# Design review: an antibody Fv against bacterial thioredoxin

The target is bacterial thioredoxin: MSNAIKVTKSTFENEVLTQAQLTIVKFGAEWCGPCKKLDPIIDEIVKDNGDVKVCYVDIDHDGELAAEYGILSVPSTLFFKQGKVMSSIIGLVPKAKLQTAIDQYK

The starting Fv, with each chain numbered sequentially: VH: EVQLVESGGGLVQPDGSLRLSCAVSGYSSIPAYLFNWIRQAPGKGLEWVASVSRRGITIYNPSVKGRITISRDDSKNTFYLQMNSLRAEDTAVYYCARVNVWSVGGSLDVWGQGTLVTVSS VL: DIQLTQSPSSLSASVGDRVTITCRASQSIDEDIMIRVNWYQQKPGKAPKLLIYANDKLHSGVPSRFSGSGSGTDFTLTISSLQPEDFATYYCQQNQNYPLTFGQGTKVEIK

This is the structural model for those sequences.
């Protein structure tokens, strides 16, 4: 299981939108094979980037939240800074692609 | 019951501009999360044009990027498609449609009846 | 981009026939994202109407003679016993990756 902080619609503002630091939000589901493959990559990102907050949204419980951000597939990874979406990555991607986005917006 | 009604279509000259509206009416206990414009040229298939999310995220088909702007006005329960630099290939019936809740597959479950845009040739 | 190719582009069938329409996606979900398709019916002069969502789930109010199946890149809409009101054009659609795309459509004509 990923070390990301689980976030719901009710906690999203506090955990994500009010954060000044770069906050990464992964949208996923337990039935999603590619999401499970992304989890260890996210764990490495968390370990290597101690100043970046990483959150997880379960779209089976909070599909409404995913739809509010135009997300129609999993996994999807959104990069927030100061409450704004700076970038998004759709699907399973190598660690380097995530790290490049982190380096750009950190 | 949720209804979507498009308006603003009509005949326009090439390089002209047109603003389409999609009015949302009826009861909706399910918030509109993602609204879409879909078009269909005469005798042709369906083509997605643009989407706008509840949080204001806009996404465009690359074929129309730079010429078309989707927006929303929550106070009027209305969505807009601003179309500029219109070309003959933009001639189509334009539908607005909403995406259902993501957890059930993200389908276009409510459609308007469409508004015809004709770019004169 | 995920392109959807429907087959056949048109067909003629008799009332009572079993009709099968296929939709093939240009990209596999297994490597990047899961593709799920929706199916729509469109009659002349009318807006499309949702039939099947998430590959195989029947939308409310749709007759049980309609069913969907498939996974990966190959998806199927089946009408188990064609009725006169099923004369229409059918579209598959994916909204799992932008740009959202539709198949080119399959026109079903009743003999």
């Amino acid at each position: 299981m990923s070390n990301a902080i689980k976030v719901t619609k009710s906690t999203f503002e506090n955990e994500v939108l009010t954060q000044a630091q770069l906050t990464i939000v992964k949208f996923g589901a337990e039935w999603c094979g590619p999401c499970k493959k992304l989890d260890p990559i996210i764990d490495e990102i968390v370990k290597d980037n101690g100043d970046v907050k990483v959150c997880y949204v379960d779209i089976d419980h909070d599909g409404e939240l995913a739809a509010e951000y135009g997300i129609l597939s999993v996994p999807s990874t959104l990069f927030f800074k100061q409450g704004k979406v700076m970038s998004s990555i759709i699907g399973l991607v190598p660690k380097a692609k995530l790290q490049t986005a982190i380096d750009q917006y950190k | 019951e949720v209804q979507l009604v498009e308006s603003g279509g009509g005949l326009v000259q090439p390089d002209g501009s047109l603003r389409l509206s999609c009015a949302v009416s009826g009861y909706s206990s399910i918030p509109a999360y993602l609204f879409n414009w879909i078009r269909q040229a005469p005798g042709k298939g369906l083509e997605w044009v643009a989407s706008v999310s509840r949080r204001g995220i806009t996404i465009y088909n690359p074929s129309v990027k730079g010429r078309i702007t989707i927006s929303r006005d929550d106070s009027k329960n209305t969505f807009y498609l601003q179309m500029n630099s219109l070309r003959a290939e933009d001639t189509a019936v334009y539908y607005c449609a909403r995406v259902n809740v993501w957890s059930v597959g993200g389908s276009l479950d409510v459609w308007g009846q469409g508004t015809l845009v004709t770019v004169s040739s | 981009d995920i392109q959807l190719t429907q087959s056949p582009s048109s067909l003629s069938a008799s009332v009572g026939d079993r009709v099968t329409i296929t939709c093939r996606a240009s990209q596999s979900i297994d490597e990047d994202i899961m593709i799920r398709v929706n199916w729509y019916q469109q009659k002349p002069g009318k807006a499309p109407k949702l039939l099947i969502y998430a590959n195989d789930k029947l939308h409310s109010g749709v007759p049980s003679r309609f069913s969907g199946s498939g996974s990966g890149t190959d998806f199927t809409l089946t009408i188990s016993s064609l009725q006169p009101e099923d004369f229409a054009t059918y579209y598959c659609q994916q909204n799992q990756n932008y740009p959202l795309t539709f198949g080119q459509g399959t026109k079903v004509e009743i003999k």

Every structure and every effect on binding here is a computational call from a model of the interface, not a measurement.

## The heavy-chain loops along target residues 68 to 72

The first mutant combines heavy-chain L to E at position 34 with light-chain I to W at position 29. L34 rests against target L72, while I29 has no lasting target contact. Set against the starting sequence, this variant is a weaker predicted binder, so the start remains the parent sequence. The model cannot place the mutant reliably. A charge beside a leucine is plausibly unfavorable, though the bulky tryptophan may contribute.

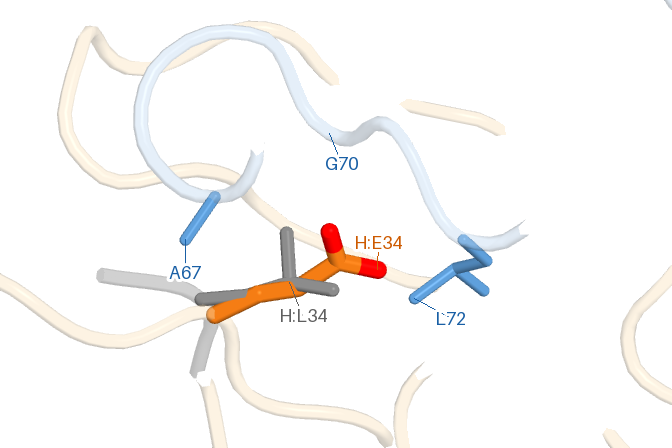
Heavy-chain L to E at position 34 near target A67, G70 and L72, with the old side chain gray, the new one orange and target residues blue. Each close-up shows one of several predicted models, with close polar atoms joined by dashes; a bond that most other predictions lack is treated as absent in the text.

The next mutant has heavy-chain R to F at position 55 and W to L at position 102. R55 lies against target E68 and Y69, making a salt bridge and a backbone-to-backbone hydrogen bond with E68 and a hydrogen bond with Y69. W102 has no consistent contact. Relative to the parent sequence, the pair is predicted to bind worse and is dropped. No dependable pose emerges. Phenylalanine cannot supply arginine's polar side-chain bonds, a likely cost, but the two replacements are not separated.

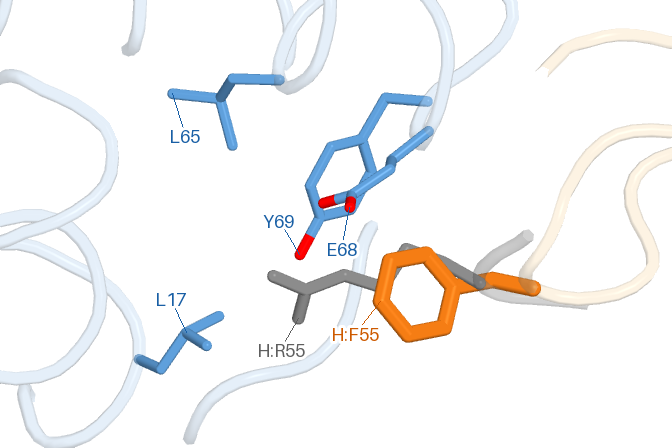
Heavy-chain R to F at position 55, with target L17, L65, E68 and Y69.

Heavy-chain S to L at position 53 comes with light-chain I to V at position 29. S53 hydrogen-bonds to the backbone of target E68 and touches E68 and Y69; I29 makes no regular contact. The computed annotation is affinity-reducing, and the parent sequence stays. The binding geometry is unresolved, but leucine lacks serine's hydroxyl and may crowd the target backbone.

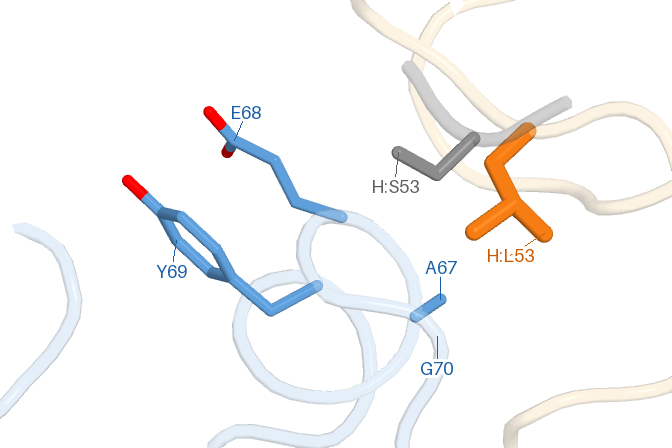
Heavy-chain S to L at position 53, with target A67, E68, Y69 and G70.

Another mutant changes the same serine, heavy-chain S to R at position 53, and adds light-chain L to M at position 100, where the leucine touches target L72. Following these replacements, the Fv is predicted to bind more weakly, and neither is kept. Again the pose is uncertain. Arginine can form hydrogen bonds, so its size may be the difficulty, although the methionine could also matter.

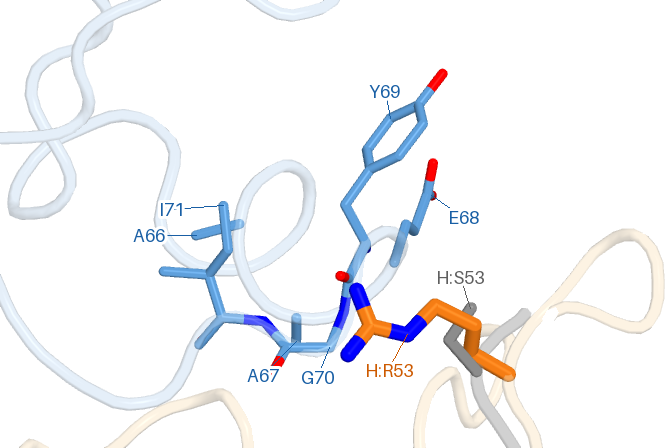
Heavy-chain S to R at position 53, laid onto the parent pose, with target A66 through I71.

## CDR-H2 and CDR-L3 on either side of target G70

Heavy-chain I to Y at position 59 replaces a residue with no steady hold on the target. It produces tighter predicted binding and enters the parent sequence. Y59 hydrogen-bonds to the backbone of target Y69 and lies against G70, while heavy-chain S53 loses its packing against target E68. The longer side chain seems to span a gap, and glycine leaves the target backbone open to a ring and its hydroxyl.

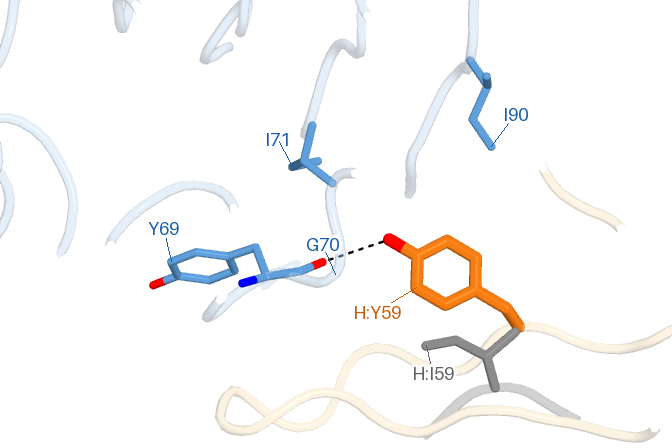
Heavy-chain I to Y at position 59, with target Y69, G70, I71 and I90.

Light-chain N to D at position 95 is paired with Y to K at position 98. N95 only grazes target L72, whereas Y98 sits against it and hydrogen-bonds to the backbone of target G70. In simulations of the complex, this mutant is predicted to bind far less favorably than the parent sequence and is discarded. It has no trustworthy pose. Losing an aromatic ring and adding charges beside a hydrophobic residue could both be costly.

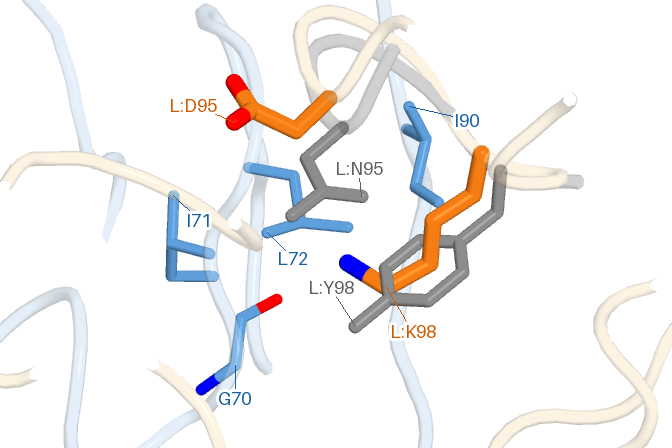
Light-chain Y to K at position 98 and N to D at position 95, laid onto the parent pose, with target G70, I71, L72 and I90.

Heavy-chain I to V at position 57 accompanies light-chain E to M at position 31. The old residues just brush target Y69 and L92, respectively. Set against the parent sequence, this variant is a stronger modelled binder, and both replacements carry forward. V57 nestles against target Y69 and V85, while M31 finds no stable contact. A better hydrophobic fit for valine is plausible, but removing the glutamate may help too.

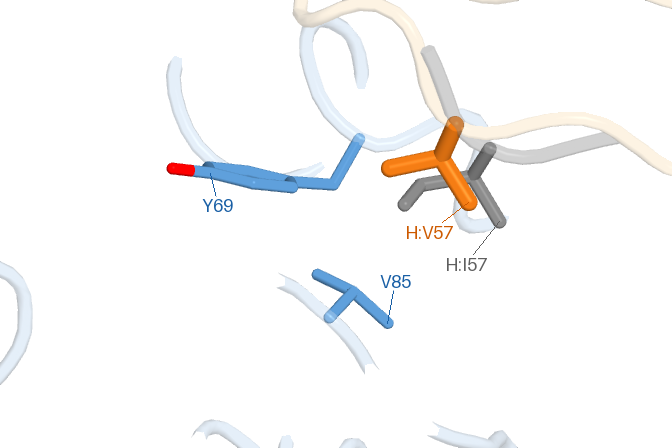
Heavy-chain I to V at position 57, with target Y69 and V85.

Heavy-chain R to I at position 54 changes a residue that leans on target E68 and forms a salt bridge with it. Relative to the parent sequence, the mutant is expected to bind better, and it takes over as parent. I54 still touches E68, without the salt bridge. Heavy-chain R55 already pairs with that glutamate, so a second flexible arginine may offer less than a compact side chain does.

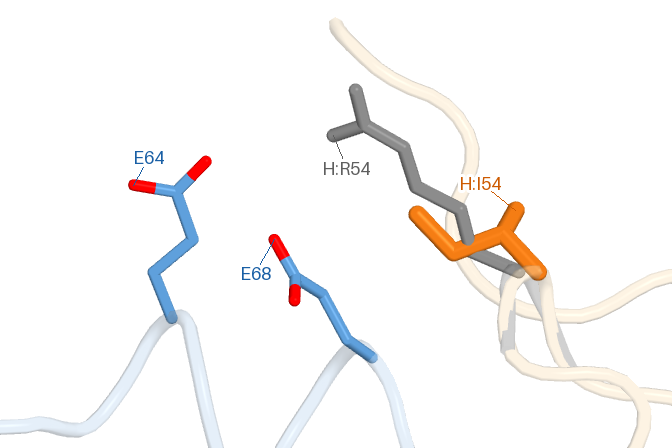
Heavy-chain R to I at position 54, with target E64 and E68.

Heavy-chain S to N at position 53 is made alone. The serine at this stage bonds to the backbone of target E68 and touches Y69. The predicted effect is strongly affinity-reducing, so serine stays. The model settles on no clear pose. With leucine, arginine and now asparagine all appearing in poorer mutants, the likeliest reading is that this site has room only for a very small side chain.

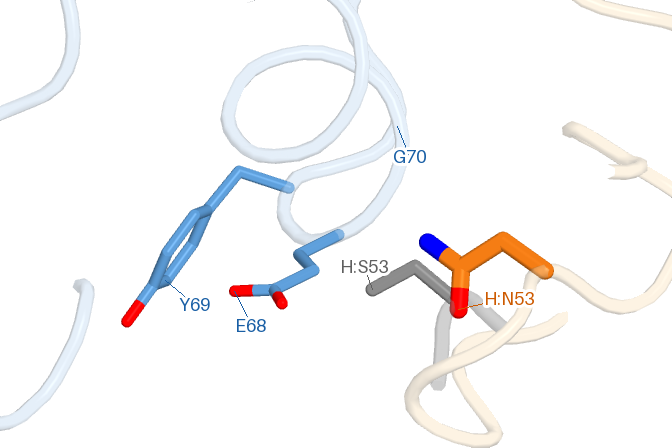
Heavy-chain S to N at position 53, with target E68, Y69 and G70.

Heavy-chain G to P at position 105 joins light-chain Y to R at position 98. G105 skims target L72; Y98 bonds to the target G70 backbone and covers L72 and I90. Following these replacements, modelled binding is much weaker, and the parent sequence stands. Both new residues keep the old contacts, but the pose moves: heavy-chain L34 meets target L72 and heavy-chain Y59 leaves target G70. Arginine may be a poor substitute for the ring, or proline may distort CDR-H3.

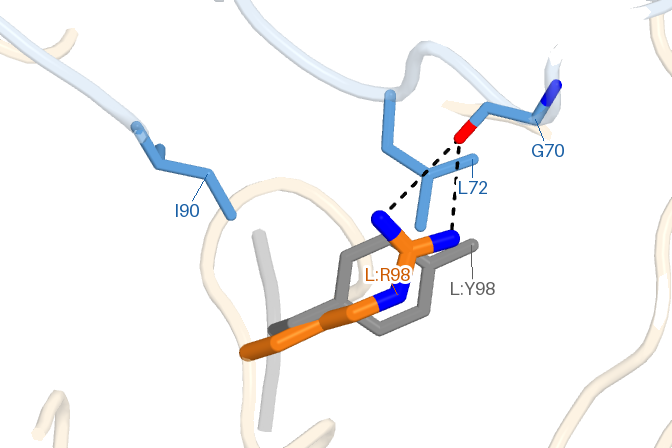
Light-chain Y to R at position 98, with target G70, L72 and I90.

The next mutant carries heavy-chain R to H at position 55 and Y to N at position 59. R55 holds target E68 and Y69, and Y59 engages the target Y69 backbone and G70. The pair produces far weaker computed binding and is set aside. H55 touches both partners and hydrogen-bonds to E68, but loses the salt bridge, the backbone pairing and the bond to Y69. N59 has no lasting contact.

As the pose shifts, heavy-chain V57 leaves target V85, light-chain Y98 leaves target I90, and light-chain M34 reaches target W31. The shorter side chains probably cannot sustain the network that positions the Fv.

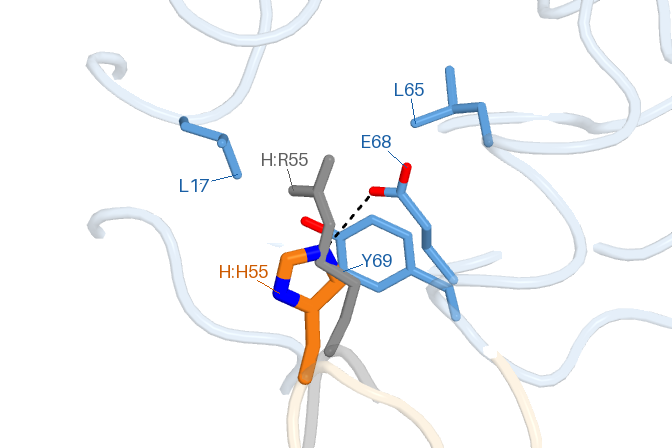
Heavy-chain R to H at position 55, with target L17, L65, E68 and Y69.

## CDR-H3 and the light-chain loops near target L72 and S73

Heavy-chain V to L at position 99 and G to R at position 106 alter two residues without regular target contacts. In simulations, this mutant is predicted to bind more favorably than the parent sequence, and both replacements are kept. R106 lies along target L72 and hydrogen-bonds to its backbone, while L99 gains no contact. Elsewhere, heavy-chain A32 and W102 pick up target A67 and E64, respectively, as heavy-chain Y33 releases both. Arginine's long stem and polar tip plausibly suit L72, though L99 may help by reshaping the loop.

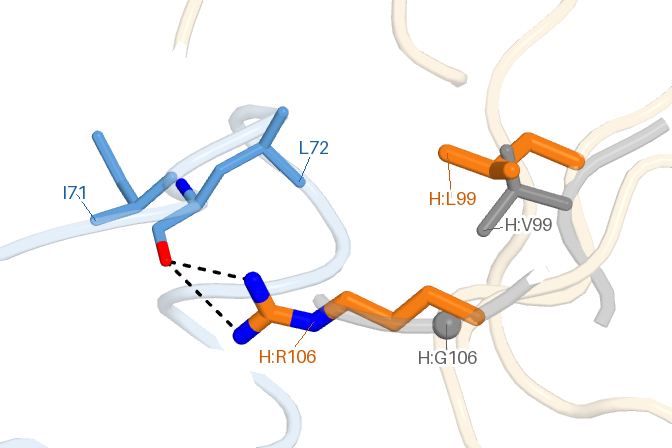
Heavy-chain G to R at position 106 and V to L at position 99, with target I71 and L72.

Light-chain D to N at position 32 comes with N to D at position 97. D32 has no persistent contact in this parent, while N97 touches and hydrogen-bonds to target S73. Set against the parent sequence, the variant is a weaker predicted binder and is not retained. N32 grazes target W31, and D97 keeps the hydrogen bond but loses the packing. These small differences do not show which replacement is responsible.

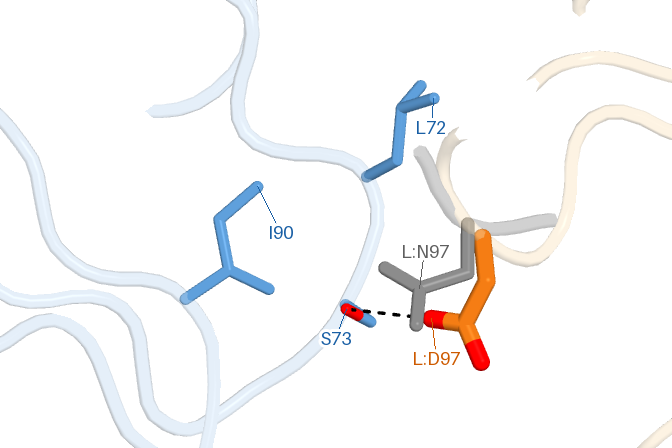
Light-chain N to D at position 97, with target L72, S73 and I90.

Heavy-chain V to F at position 101 is combined with light-chain N to T at position 97. V101 rests on target A67, and N97 engages target S73. Relative to the parent sequence, the mutant is expected to bind about the same, so the parent stays. F101 extends across target A67, G70 and L72, while T97 keeps only the hydrogen bond to S73. Either the extra contact adds little or the two effects cancel.

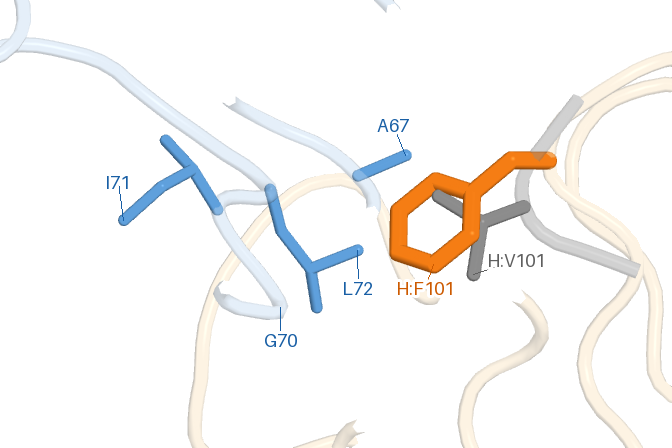
Heavy-chain V to F at position 101, with target A67, G70, I71 and L72.

Light-chain Y to K at position 98 now appears alone, replacing the tyrosine that bonds to the target G70 backbone and covers L72 and I90. Its computed annotation is sharply affinity-reducing, and tyrosine remains. No reliable pose is found. Since the mutant with arginine here also fares badly, this hydrophobic patch seems to prefer a flat ring to a flexible, positively charged chain.

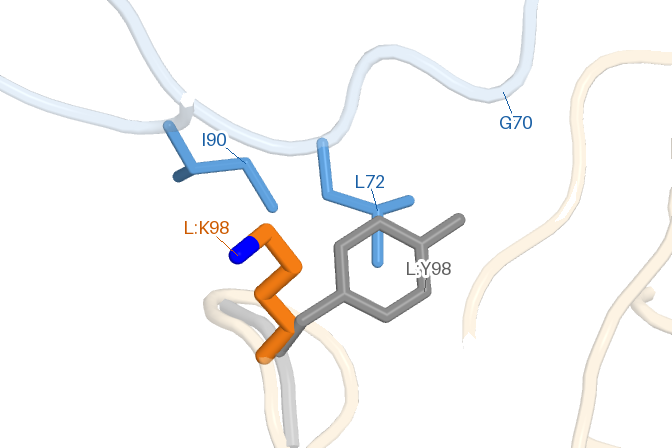
Light-chain Y to K at position 98, laid onto the parent pose, with target G70, L72 and I90.

Light-chain N to D at position 97 is also made alone, at the asparagine that touches and bonds to target S73. Following this replacement, the Fv is predicted to bind about as strongly as before, and the parent sequence is unchanged. D97 retains just the hydrogen bond, which may be all this site needs. The earlier loss therefore points to light-chain N32, alone or in combination with D97.

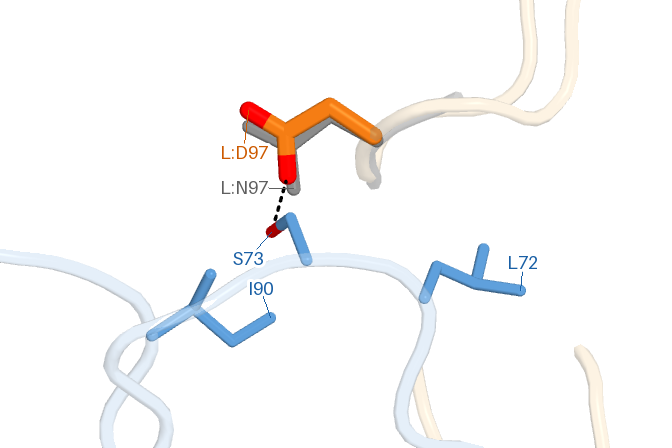
Light-chain N to D at position 97, with target L72, S73 and I90.

## The edges near target W31 and E68

Heavy-chain Y to N at position 33 is paired with light-chain D to N at position 32. Neither old residue has a steady target contact at this stage. In simulations, the mutant is predicted to bind less favorably than the parent sequence and is dropped. N33 gains no contact, and N32 only brushes target W31. The contacts do not explain the loss; loop shape or charge may be involved.

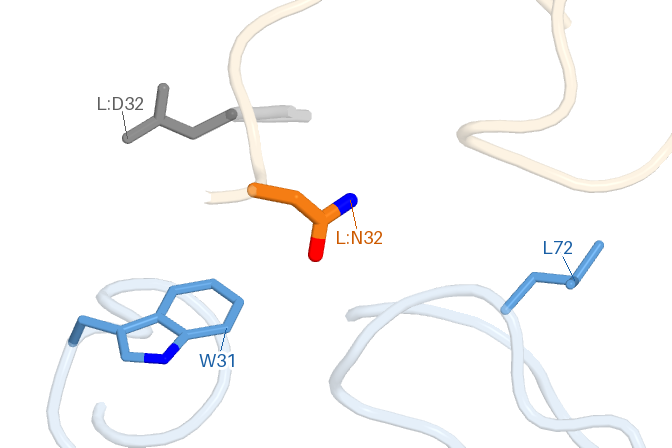
Light-chain D to N at position 32, with the parent laid onto the new pose, beside target W31 and L72.

Heavy-chain I to K at position 54 also comes with light-chain D to N at position 32. I54 rests against target E68, and D32 has no regular partner. The pair leaves predicted binding essentially unaltered and is not carried forward. K54 touches E68 and adds a backbone-to-backbone hydrogen bond with it, N32 makes no stable contact, and heavy-chain A32 loses target A67. Lysine may offset a cost from N32, or both may be neutral here.

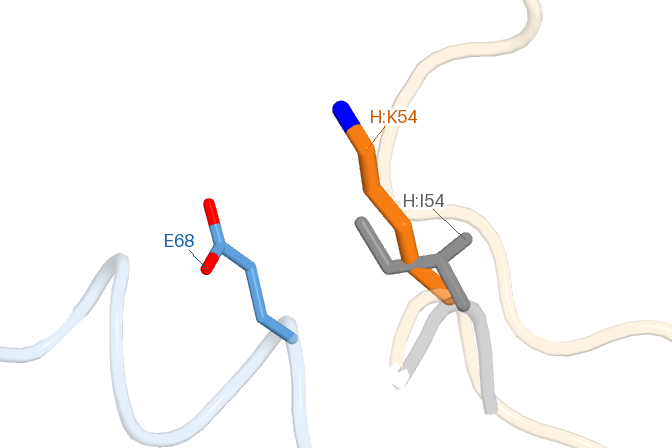
Heavy-chain I to K at position 54, with target E68.

## The whole interface

The best design carries heavy-chain I54, V57, Y59, L99 and R106, plus light-chain M31. It is predicted to bind far better than the start, and its interface is modelled with confidence.

Its sequence is: VH: EVQLVESGGGLVQPDGSLRLSCAVSGYSSIPAYLFNWIRQAPGKGLEWVASVSIRGVTYYNPSVKGRITISRDDSKNTFYLQMNSLRAEDTAVYYCARLNVWSVGRSLDVWGQGTLVTVSS VL: DIQLTQSPSSLSASVGDRVTITCRASQSIDMDIMIRVNWYQQKPGKAPKLLIYANDKLHSGVPSRFSGSGSGTDFTLTISSLQPEDFATYYCQQNQNYPLTFGQGTKVEIK

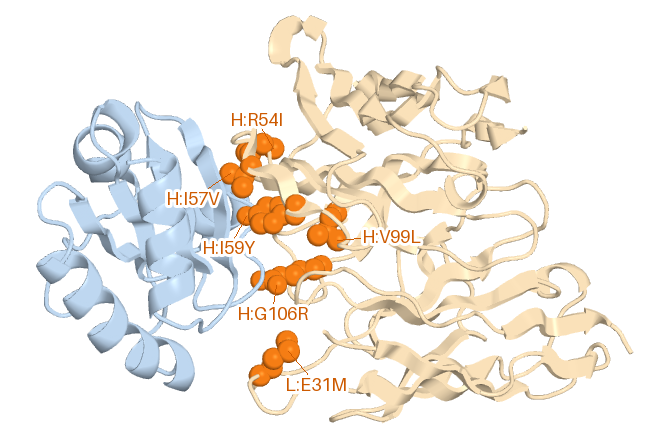
The final complex, with the target pale blue, the binder pale orange and side chains that differ from the start as orange spheres.

The predictions favor a binder that follows target E68 through S73, hydrogen-bonding to exposed backbone while covering nearby hydrophobic side chains. On the heavy-chain side, they favor a small serine at position 53, arginine at 55 to hold target E68 and Y69, and tyrosine at 59 to reach the target Y69 backbone, G70 and I90. Position 54 needs no salt bridge: isoleucine serves well, and lysine appears tolerated. A compact valine at 57, against target Y69 and V85, and a long arginine at 106, along target L72, are also favored, although each arrives with a second replacement.

On the light-chain side, the predictions favor tyrosine at position 98, bonded to the target G70 backbone and spread over L72 and I90. Position 97 appears to accept various small polar side chains that hydrogen-bond to target S73.

They disfavor larger residues at heavy-chain position 53, a positive charge in place of light-chain Y98, and shortening heavy-chain R55 and Y59 together. Glutamate at heavy-chain position 34 and asparagine at light-chain position 32 deserve caution, though that evidence comes only from paired replacements.